# Nanobody mutations against the tellurite resistance protein TerB

The target was the tellurite resistance protein TerB from Cytophagales, possibly a single domain of it.

Target sequence: MLDFQKKKQLGILVKIAMVDDEFADEERATIAKISSRYGATPQELEEIINSPTINESLAPMTMVEKMNFMMDCMLVILADNMVTSSEEYFARQIAGKLGFRQEVIAFLIENKEVERDQMRELMIPYLIPGH

Starting nanobody, numbered sequentially along the chain: QVQLVESGGGLVQAGGSLRLSCAASGSISSFLSMGWYRQAPGKQRELVAAIADSGRLVYADSVKGRFTLSRDNAKNTVYLQMNSLKPEDTAVYYCNVIDDDEYWGQGTQVTVSS

Predicted structure:
Amino acid sequence: MLDFQKKKQLGILVKIAMVDDEFADEERATIAKISSRYGATPQELEEIINSPTINESLAPMTMVEKMNFMMDCMLVILADNMVTSSEEYFARQIAGKLGFRQEVIAFLIENKEVERDQMRELMIPYLIPGH
Amino acid sequence: QVQLVESGGGLVQAGGSLRLSCAASGSISSFLSMGWYRQAPGKQRELVAAIADSGRLVYADSVKGRFTLSRDNAKNTVYLQMNSLKPEDTAVYYCNVIDDDEYWGQGTQVTVSS
């Protein structure tokens, strides 16, 4: 069962996947895996996919939660191993809202194979202090 | 809750050395990062050095080769050895710890005179 914060995060991931009005199989599979890690049922995920988009700001997040969410956004963007200029621009806006320097996006793209615990450590230089 | 106590700042001539220490009290069984930021007057706070739980070290380019960050896990303390100090290193230095939350010390002034 999803908590409120995880529902918001999952909704943003779905919005990312649908930015070009297509919900590709690779992106859907990636979101299904992430939603399972969040503890969502398949029905909860389908409700989020079919819900009207709400202009919601993210709930307050710890730094580790922001890092994890940024990495999940990148998993969706990189689901088919291709990144468009529109996706990269959108990712930079998300990074700014989460308190990361925009350069983190290029770093995450170039280092997509790095394990998550190690990636969090490598993201430390990209933090904007006090955000 | 974590409390951070910094010490070791002060006035030093260019080319000199200082050693900062930051002791963390409270429950720190694991963390993402411990380290130092600095803020000069009219500037934004910037990373100086950090050590991850794995032991991975990060240094700002401007301090590489001159500053050394180390950790004493038994005392939950990090040390910043600052050598070959320059007037540009003048700033308030803040200890920082990140676990699930972000914690800051109150800052210690370092002033490097020419």

All structures and effects on binding described here were computed, not measured.

## S33V

The first candidate put valine in place of CDR1 Ser33, which lay against the target's Ile124. The mutation was computed to be unfavorable, and the starting nanobody remained the current lead. Valine still met Ile124, but the neighboring binder residue Leu32 lost the target's Arg120, Glu121 and Ile124. The branched side chain probably displaced its neighbor.

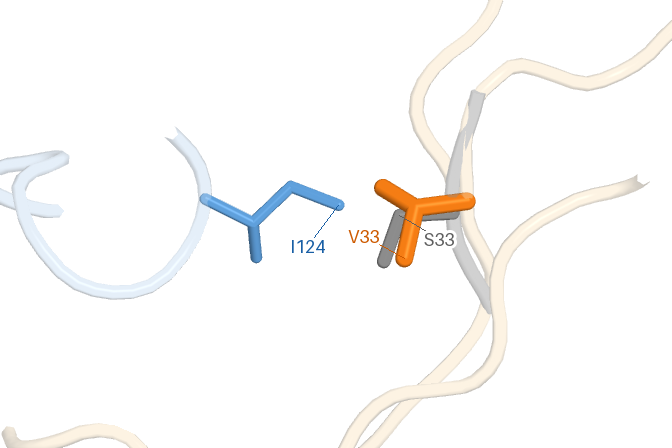
S33V beside target Ile124, with the old side chain in gray, the new one in orange and target residues in blue. Each close-up shows one of several predicted models, with close polar atoms joined by dashes; the discussion ignores those that don't recur across predictions.

## L32P

Leu32 of CDR1, here changed to proline, rested against the target's Met67, Arg120, Glu121 and Ile124. Predicted binding was weaker. Proline reached only target Val64, while binder Arg56 picked up target Gln118. A short ring that constrains the backbone seemed a poor substitute for leucine's reach.

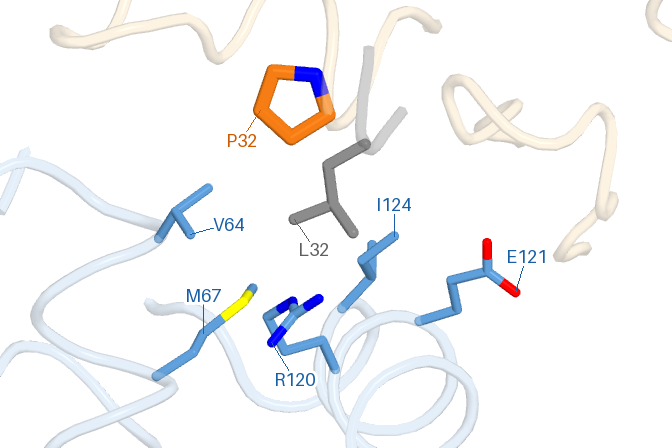
L32P with target Val64, Met67, Arg120, Glu121 and Ile124.

## L32V

Valine was next to replace the leucine that spanned the target's Met67, Arg120, Glu121 and Ile124. The change was predicted to be neutral and was not kept. Valine held Met67 and traded the others for target Met63, and binder Glu102 gained a hydrogen bond to the backbone of target Gly130. These gains may have offset the losses.

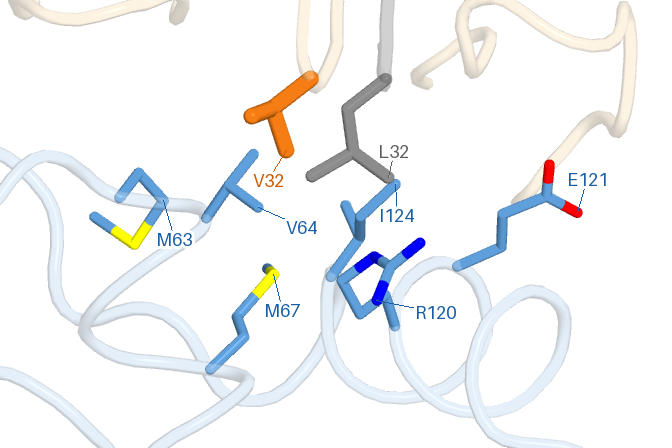
L32V among target Met63, Val64, Met67, Arg120, Glu121 and Ile124.

## A52I

In CDR2, Ala52 sat against the target's Glu121, and this candidate enlarged it to isoleucine. The modelled interface deteriorated sharply. No reliable binding arrangement emerged, so new contacts could not be assigned, but a space suited to a methyl group may have been too tight for isoleucine.

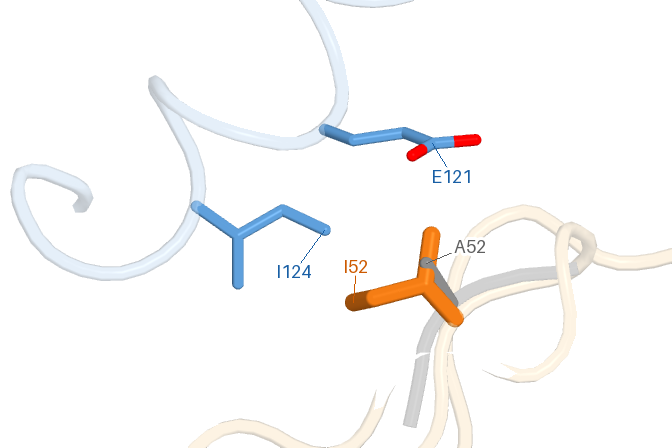
A52I near target Glu121 and Ile124.

## S54D

Ser54 of CDR2 hydrogen-bonded to the target's Glu121 through both backbone and side chain. Exchanging it for aspartate was predicted to be strongly deleterious, and the complex could not be modelled with confidence. A plausible cause was the replacement of a hydrogen-bond donor with a negative charge beside the negative glutamate.

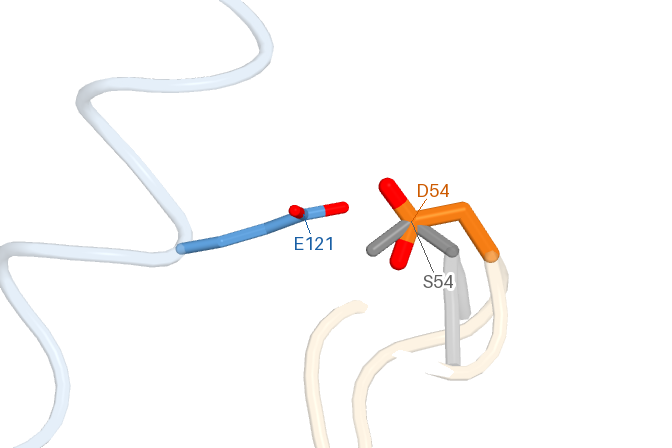
S54D next to target Glu121.

## L32M/S54N/E102Q

This candidate altered all three CDRs. Leu32 had contacted the target's Met67, Arg120, Glu121 and Ile124, Ser54 had bonded to Glu121, and Glu102 had only grazed Met63 and Gly130. Predicted binding was much weaker, with no dependable placement on the target. Disturbing the serine's bonds may have contributed, but no single mutation could be blamed.

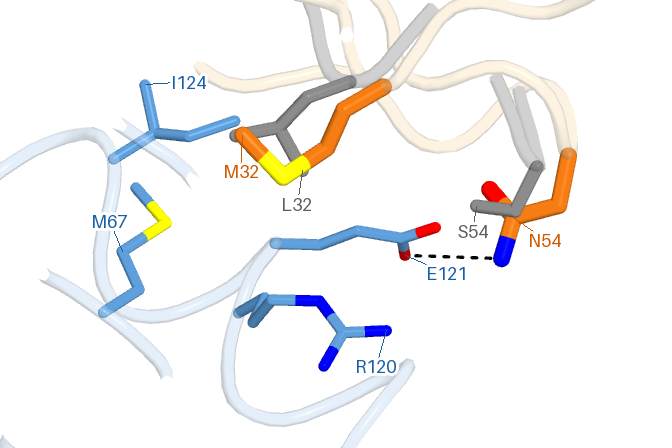
L32M and S54N with target Met67, Arg120, Glu121 and Ile124.

## L32Y

Here an aromatic ring replaced binder Leu32 and its aliphatic contact with the target's Met67, Arg120, Glu121 and Ile124. The result was computed to be unfavorable. Like proline, tyrosine touched only target Val64, and binder Arg56 gained target Gln118. Binder Ser33 also lost Ile124. The ring apparently could not settle where leucine had.

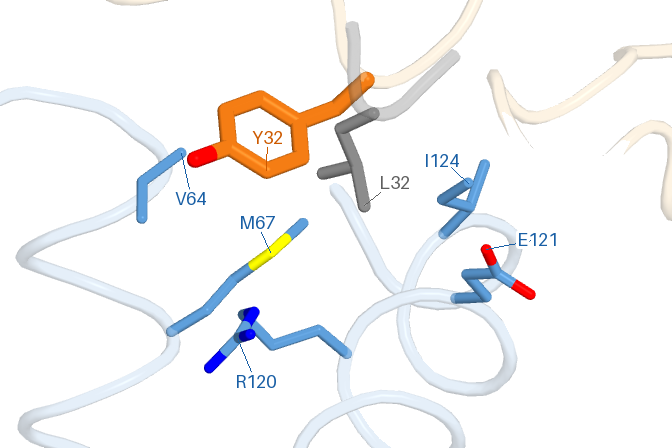
L32Y with target Val64, Met67, Arg120, Glu121 and Ile124.

## V58G

Val58 in CDR2 leaned on the target's Pro125, and mutation to glycine removed its side chain. The modelled interface deteriorated. Glycine made no lasting contact with the target, suggesting that the nonpolar fit between valine and the proline ring had been useful.

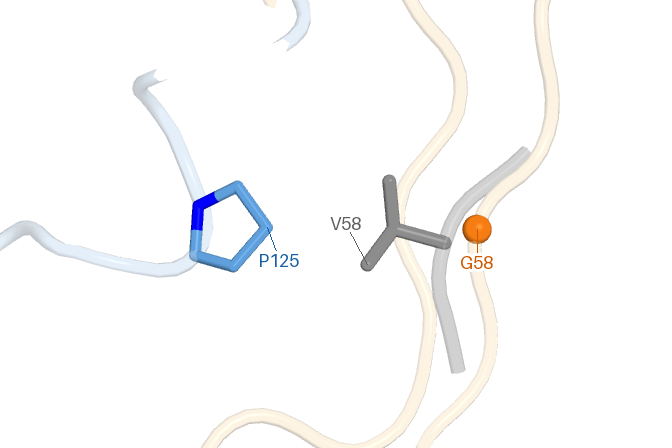
V58G opposite target Pro125.

## S54T

Threonine retained the hydroxyl of binder Ser54, the hydrogen-bonding partner of target Glu121, and added a methyl group. This was predicted to be deleterious, though less so than aspartate. The side chain still bonded to Glu121 and now pressed against it, but the backbone hydrogen bond disappeared. The position seemed to need serine's compact shape as well as its hydroxyl.

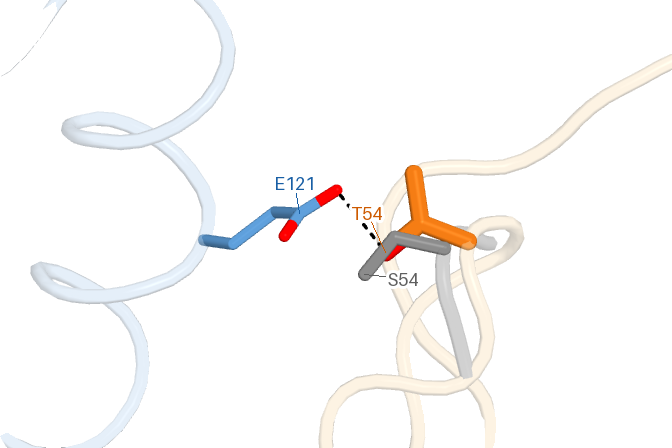
S54T beside target Glu121.

## A52N

Asparagine offered a polar amide where binder Ala52 had touched the target's Glu121. Predicted binding was far weaker, and no trustworthy complex was obtained. An amide can donate a hydrogen bond to glutamate, but, as with isoleucine, lack of room was the likely obstacle.

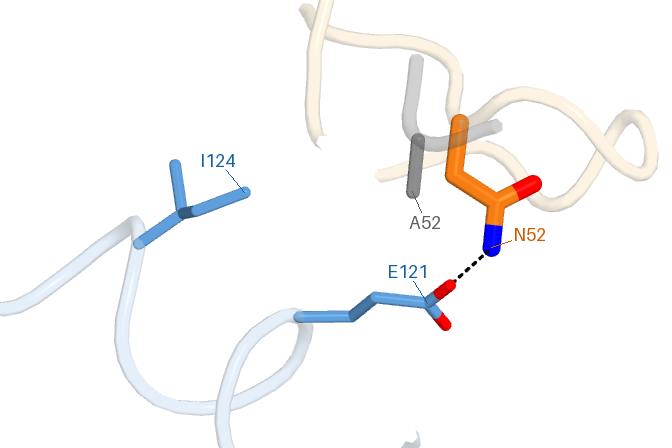
A52N near target Glu121 and Ile124.

## A52L

The same alanine, adjoining target Glu121, was then changed to leucine. The mutation was computed to be unfavorable, although less severely than isoleucine or asparagine. Leucine kept the Glu121 contact, but binder Arg56 lost target Leu122 and binder Val58 lost target Pro125. The extra bulk probably levered this part of the nanobody away.

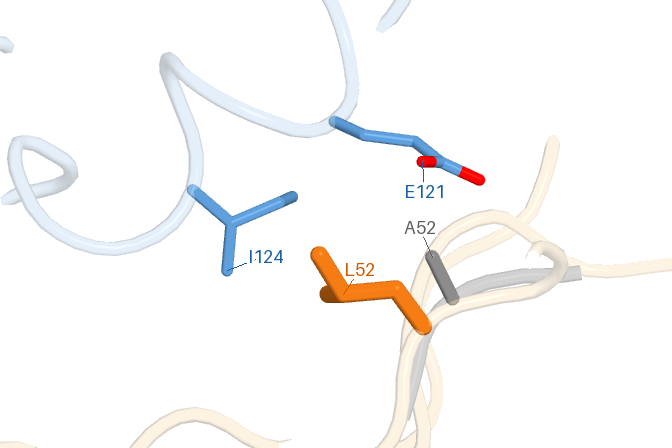
A52L near target Glu121 and Ile124.

## E102Y

Glu102 in CDR3, which only brushed the target's Met63 and Gly130, became tyrosine. The modelled interface improved, and this candidate became the current lead.

Tyrosine lay against the target's Met63, Leu127 and Pro129, a nonpolar patch that presumably suited a ring better than a carboxylate. Nearby, binder Ile98 lost Met63. Binder Asp100 gained a side-chain hydrogen bond to target Thr62 and a backbone bond to Val64, while coming close to the like-charged Glu65.

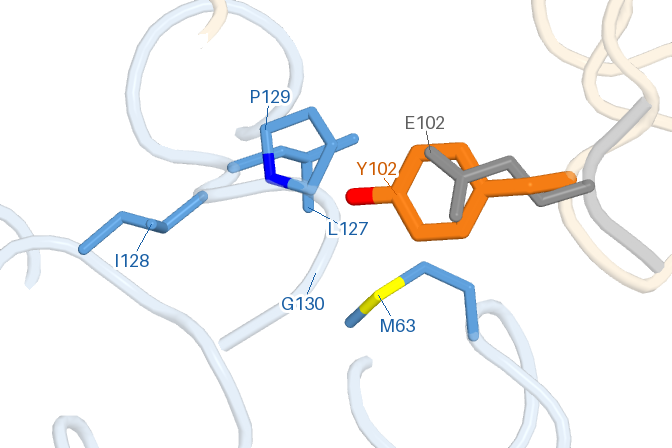
E102Y with target Met63, Leu127, Ile128, Pro129 and Gly130.

## L32I/S33R/D100L

Three mutations were made in the new lead. Leu32 had touched the target's Met67, Arg120, Glu121 and Ile124, Ser33 had touched Ile124, and Asp100 had hydrogen-bonded to Thr62 and the backbone of Met63 and Val64. The combination was predicted to be strongly deleterious and gave no credible binding geometry. Arginine may have crowded CDR1, and leucine could not supply aspartate's side-chain bond, but these effects were not separated.

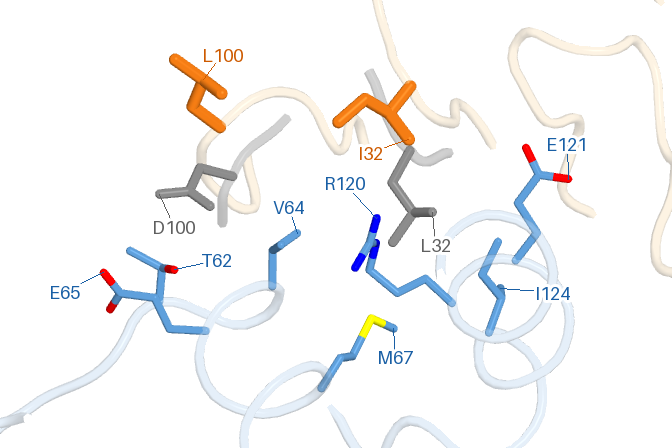
D100L and L32I, laid onto the earlier design's pose, with target Thr62, Val64, Glu65, Met67, Arg120, Glu121 and Ile124.

## D100E

This candidate lengthened binder Asp100, which bonded to the target's Thr62, Met63 and Val64 and sat near Glu65. Predicted binding was about the same, so the current lead was retained. Glutamate preserved the backbone bonds and the packing against Thr62. It lost the side-chain bond to Thr62 but also avoided the close approach to Glu65, and the two changes may have cancelled.

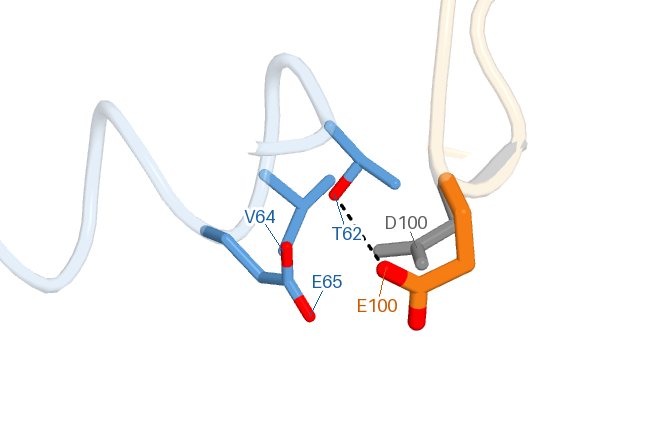
D100E with target Thr62, Val64 and Glu65.

## L32I/S33R/S54R

The CDR1 pair was now combined with an arginine in CDR2. Leu32 and Ser33 had shared target Ile124, with Leu32 also meeting Met67, Arg120 and Glu121, and Ser54 had bonded to Glu121. The modelled interface deteriorated severely, leaving the nanobody's position uncertain. Arginine can pair with glutamate, but long side chains may not have fitted where serines had been. The individual contributions remained unknown.

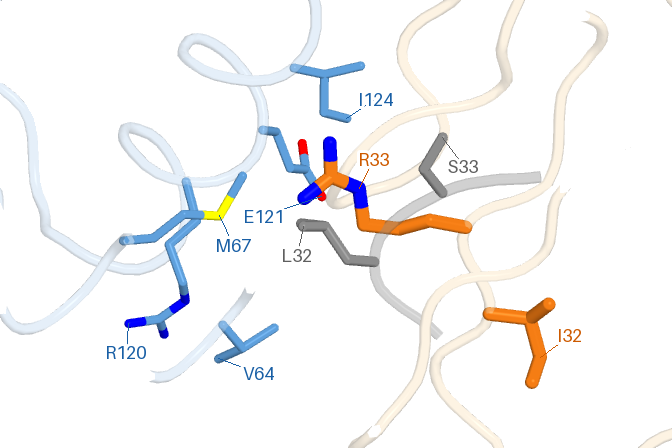
L32I and S33R, laid onto the earlier design's pose, with target Val64, Met67, Arg120, Glu121 and Ile124.

## A52I/D100E/Y102F

In the current lead, Ala52 touched the target's Glu121, Asp100 bonded to Thr62, Met63 and Val64, and Tyr102 covered Met63, Leu127 and Pro129. Changing all three was computed to be highly unfavorable, and no convincing complex formed in the model. A52I was the likeliest cause, since it had given a similar result alone, whereas D100E had been neutral. The effect of removing tyrosine's hydroxyl could not be judged.

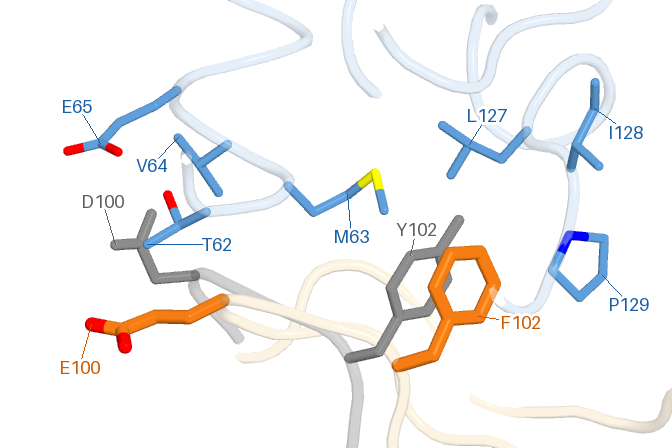
Y102F and D100E with target Thr62, Met63, Val64, Glu65, Leu127, Ile128 and Pro129.

## D53G/D99Y/D100E

This candidate replaced three binder aspartates. Asp53 in CDR2 had marginal contact with the target's Glu121, Asp99 in CDR3 skimmed Val64, and Asp100 bonded to Thr62, Met63 and Val64. The combination was predicted to be beneficial and became the current lead.

Gly53 made a backbone hydrogen bond to Glu121, although binder Arg56 lost its salt bridge to that residue. Tyr99 still hardly reached Val64, and Glu100 kept the backbone bonds while staying clear of target Glu65. Removing a negative charge beside Glu121 may have helped. However, D53G and D99Y were never tested alone, so neither could be given the credit.

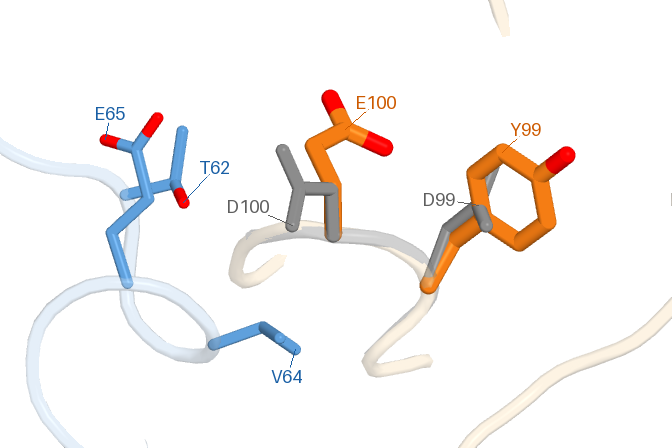
D100E and D99Y with target Thr62, Val64 and Glu65.

## The resulting nanobody

The best design overall carried D53G/D99Y/D100E/E102Y. Its predicted binding was far stronger than that of the starting nanobody, and its interface was modelled with confidence.

Final sequence: QVQLVESGGGLVQAGGSLRLSCAASGSISSFLSMGWYRQAPGKQRELVAAIAGSGRLVYADSVKGRFTLSRDNAKNTVYLQMNSLKPEDTAVYYCNVIYEDYYWGQGTQVTVSS

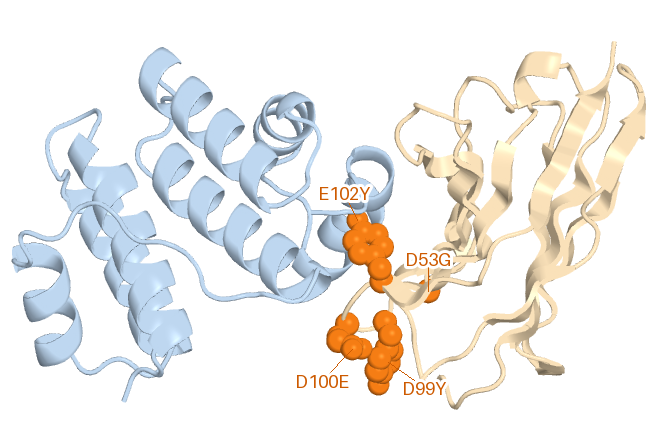
The whole final complex, with the target in pale blue, the binder in pale orange and side chains that differ from the start as orange spheres.

## What the predictions favored for TerB

Around the target's helical Glu121, the predictions favored small CDR2 residues: Ala52 for a close fit, Ser54 for hydrogen bonds through its hydroxyl and backbone, and, less certainly, Gly53. Further along the helix, binder Arg56 met Leu122, and the nonpolar Val58 met Pro125. In CDR1, they favored a small Ser33 against target Ile124 and an aliphatic residue at position 32 against Met67, with leucine and valine faring alike.

The target's Met63, Leu127 and Pro129 suited an aromatic side chain at binder position 102, and tyrosine there was the only single mutation predicted to be beneficial. Framework Tyr37 and Trp104 also contacted Pro129. Target residues Thr62 to Val64 were held largely through the backbone of binder position 100, which accepted aspartate or glutamate, with binder Asp101 also contacting Thr62 and bonding to the Met63 backbone.

The predictions argued against enlarging binder Ala52, adding charge or branching at Ser54, putting valine at position 33, placing proline or tyrosine at position 32, and stripping the side chain from Val58.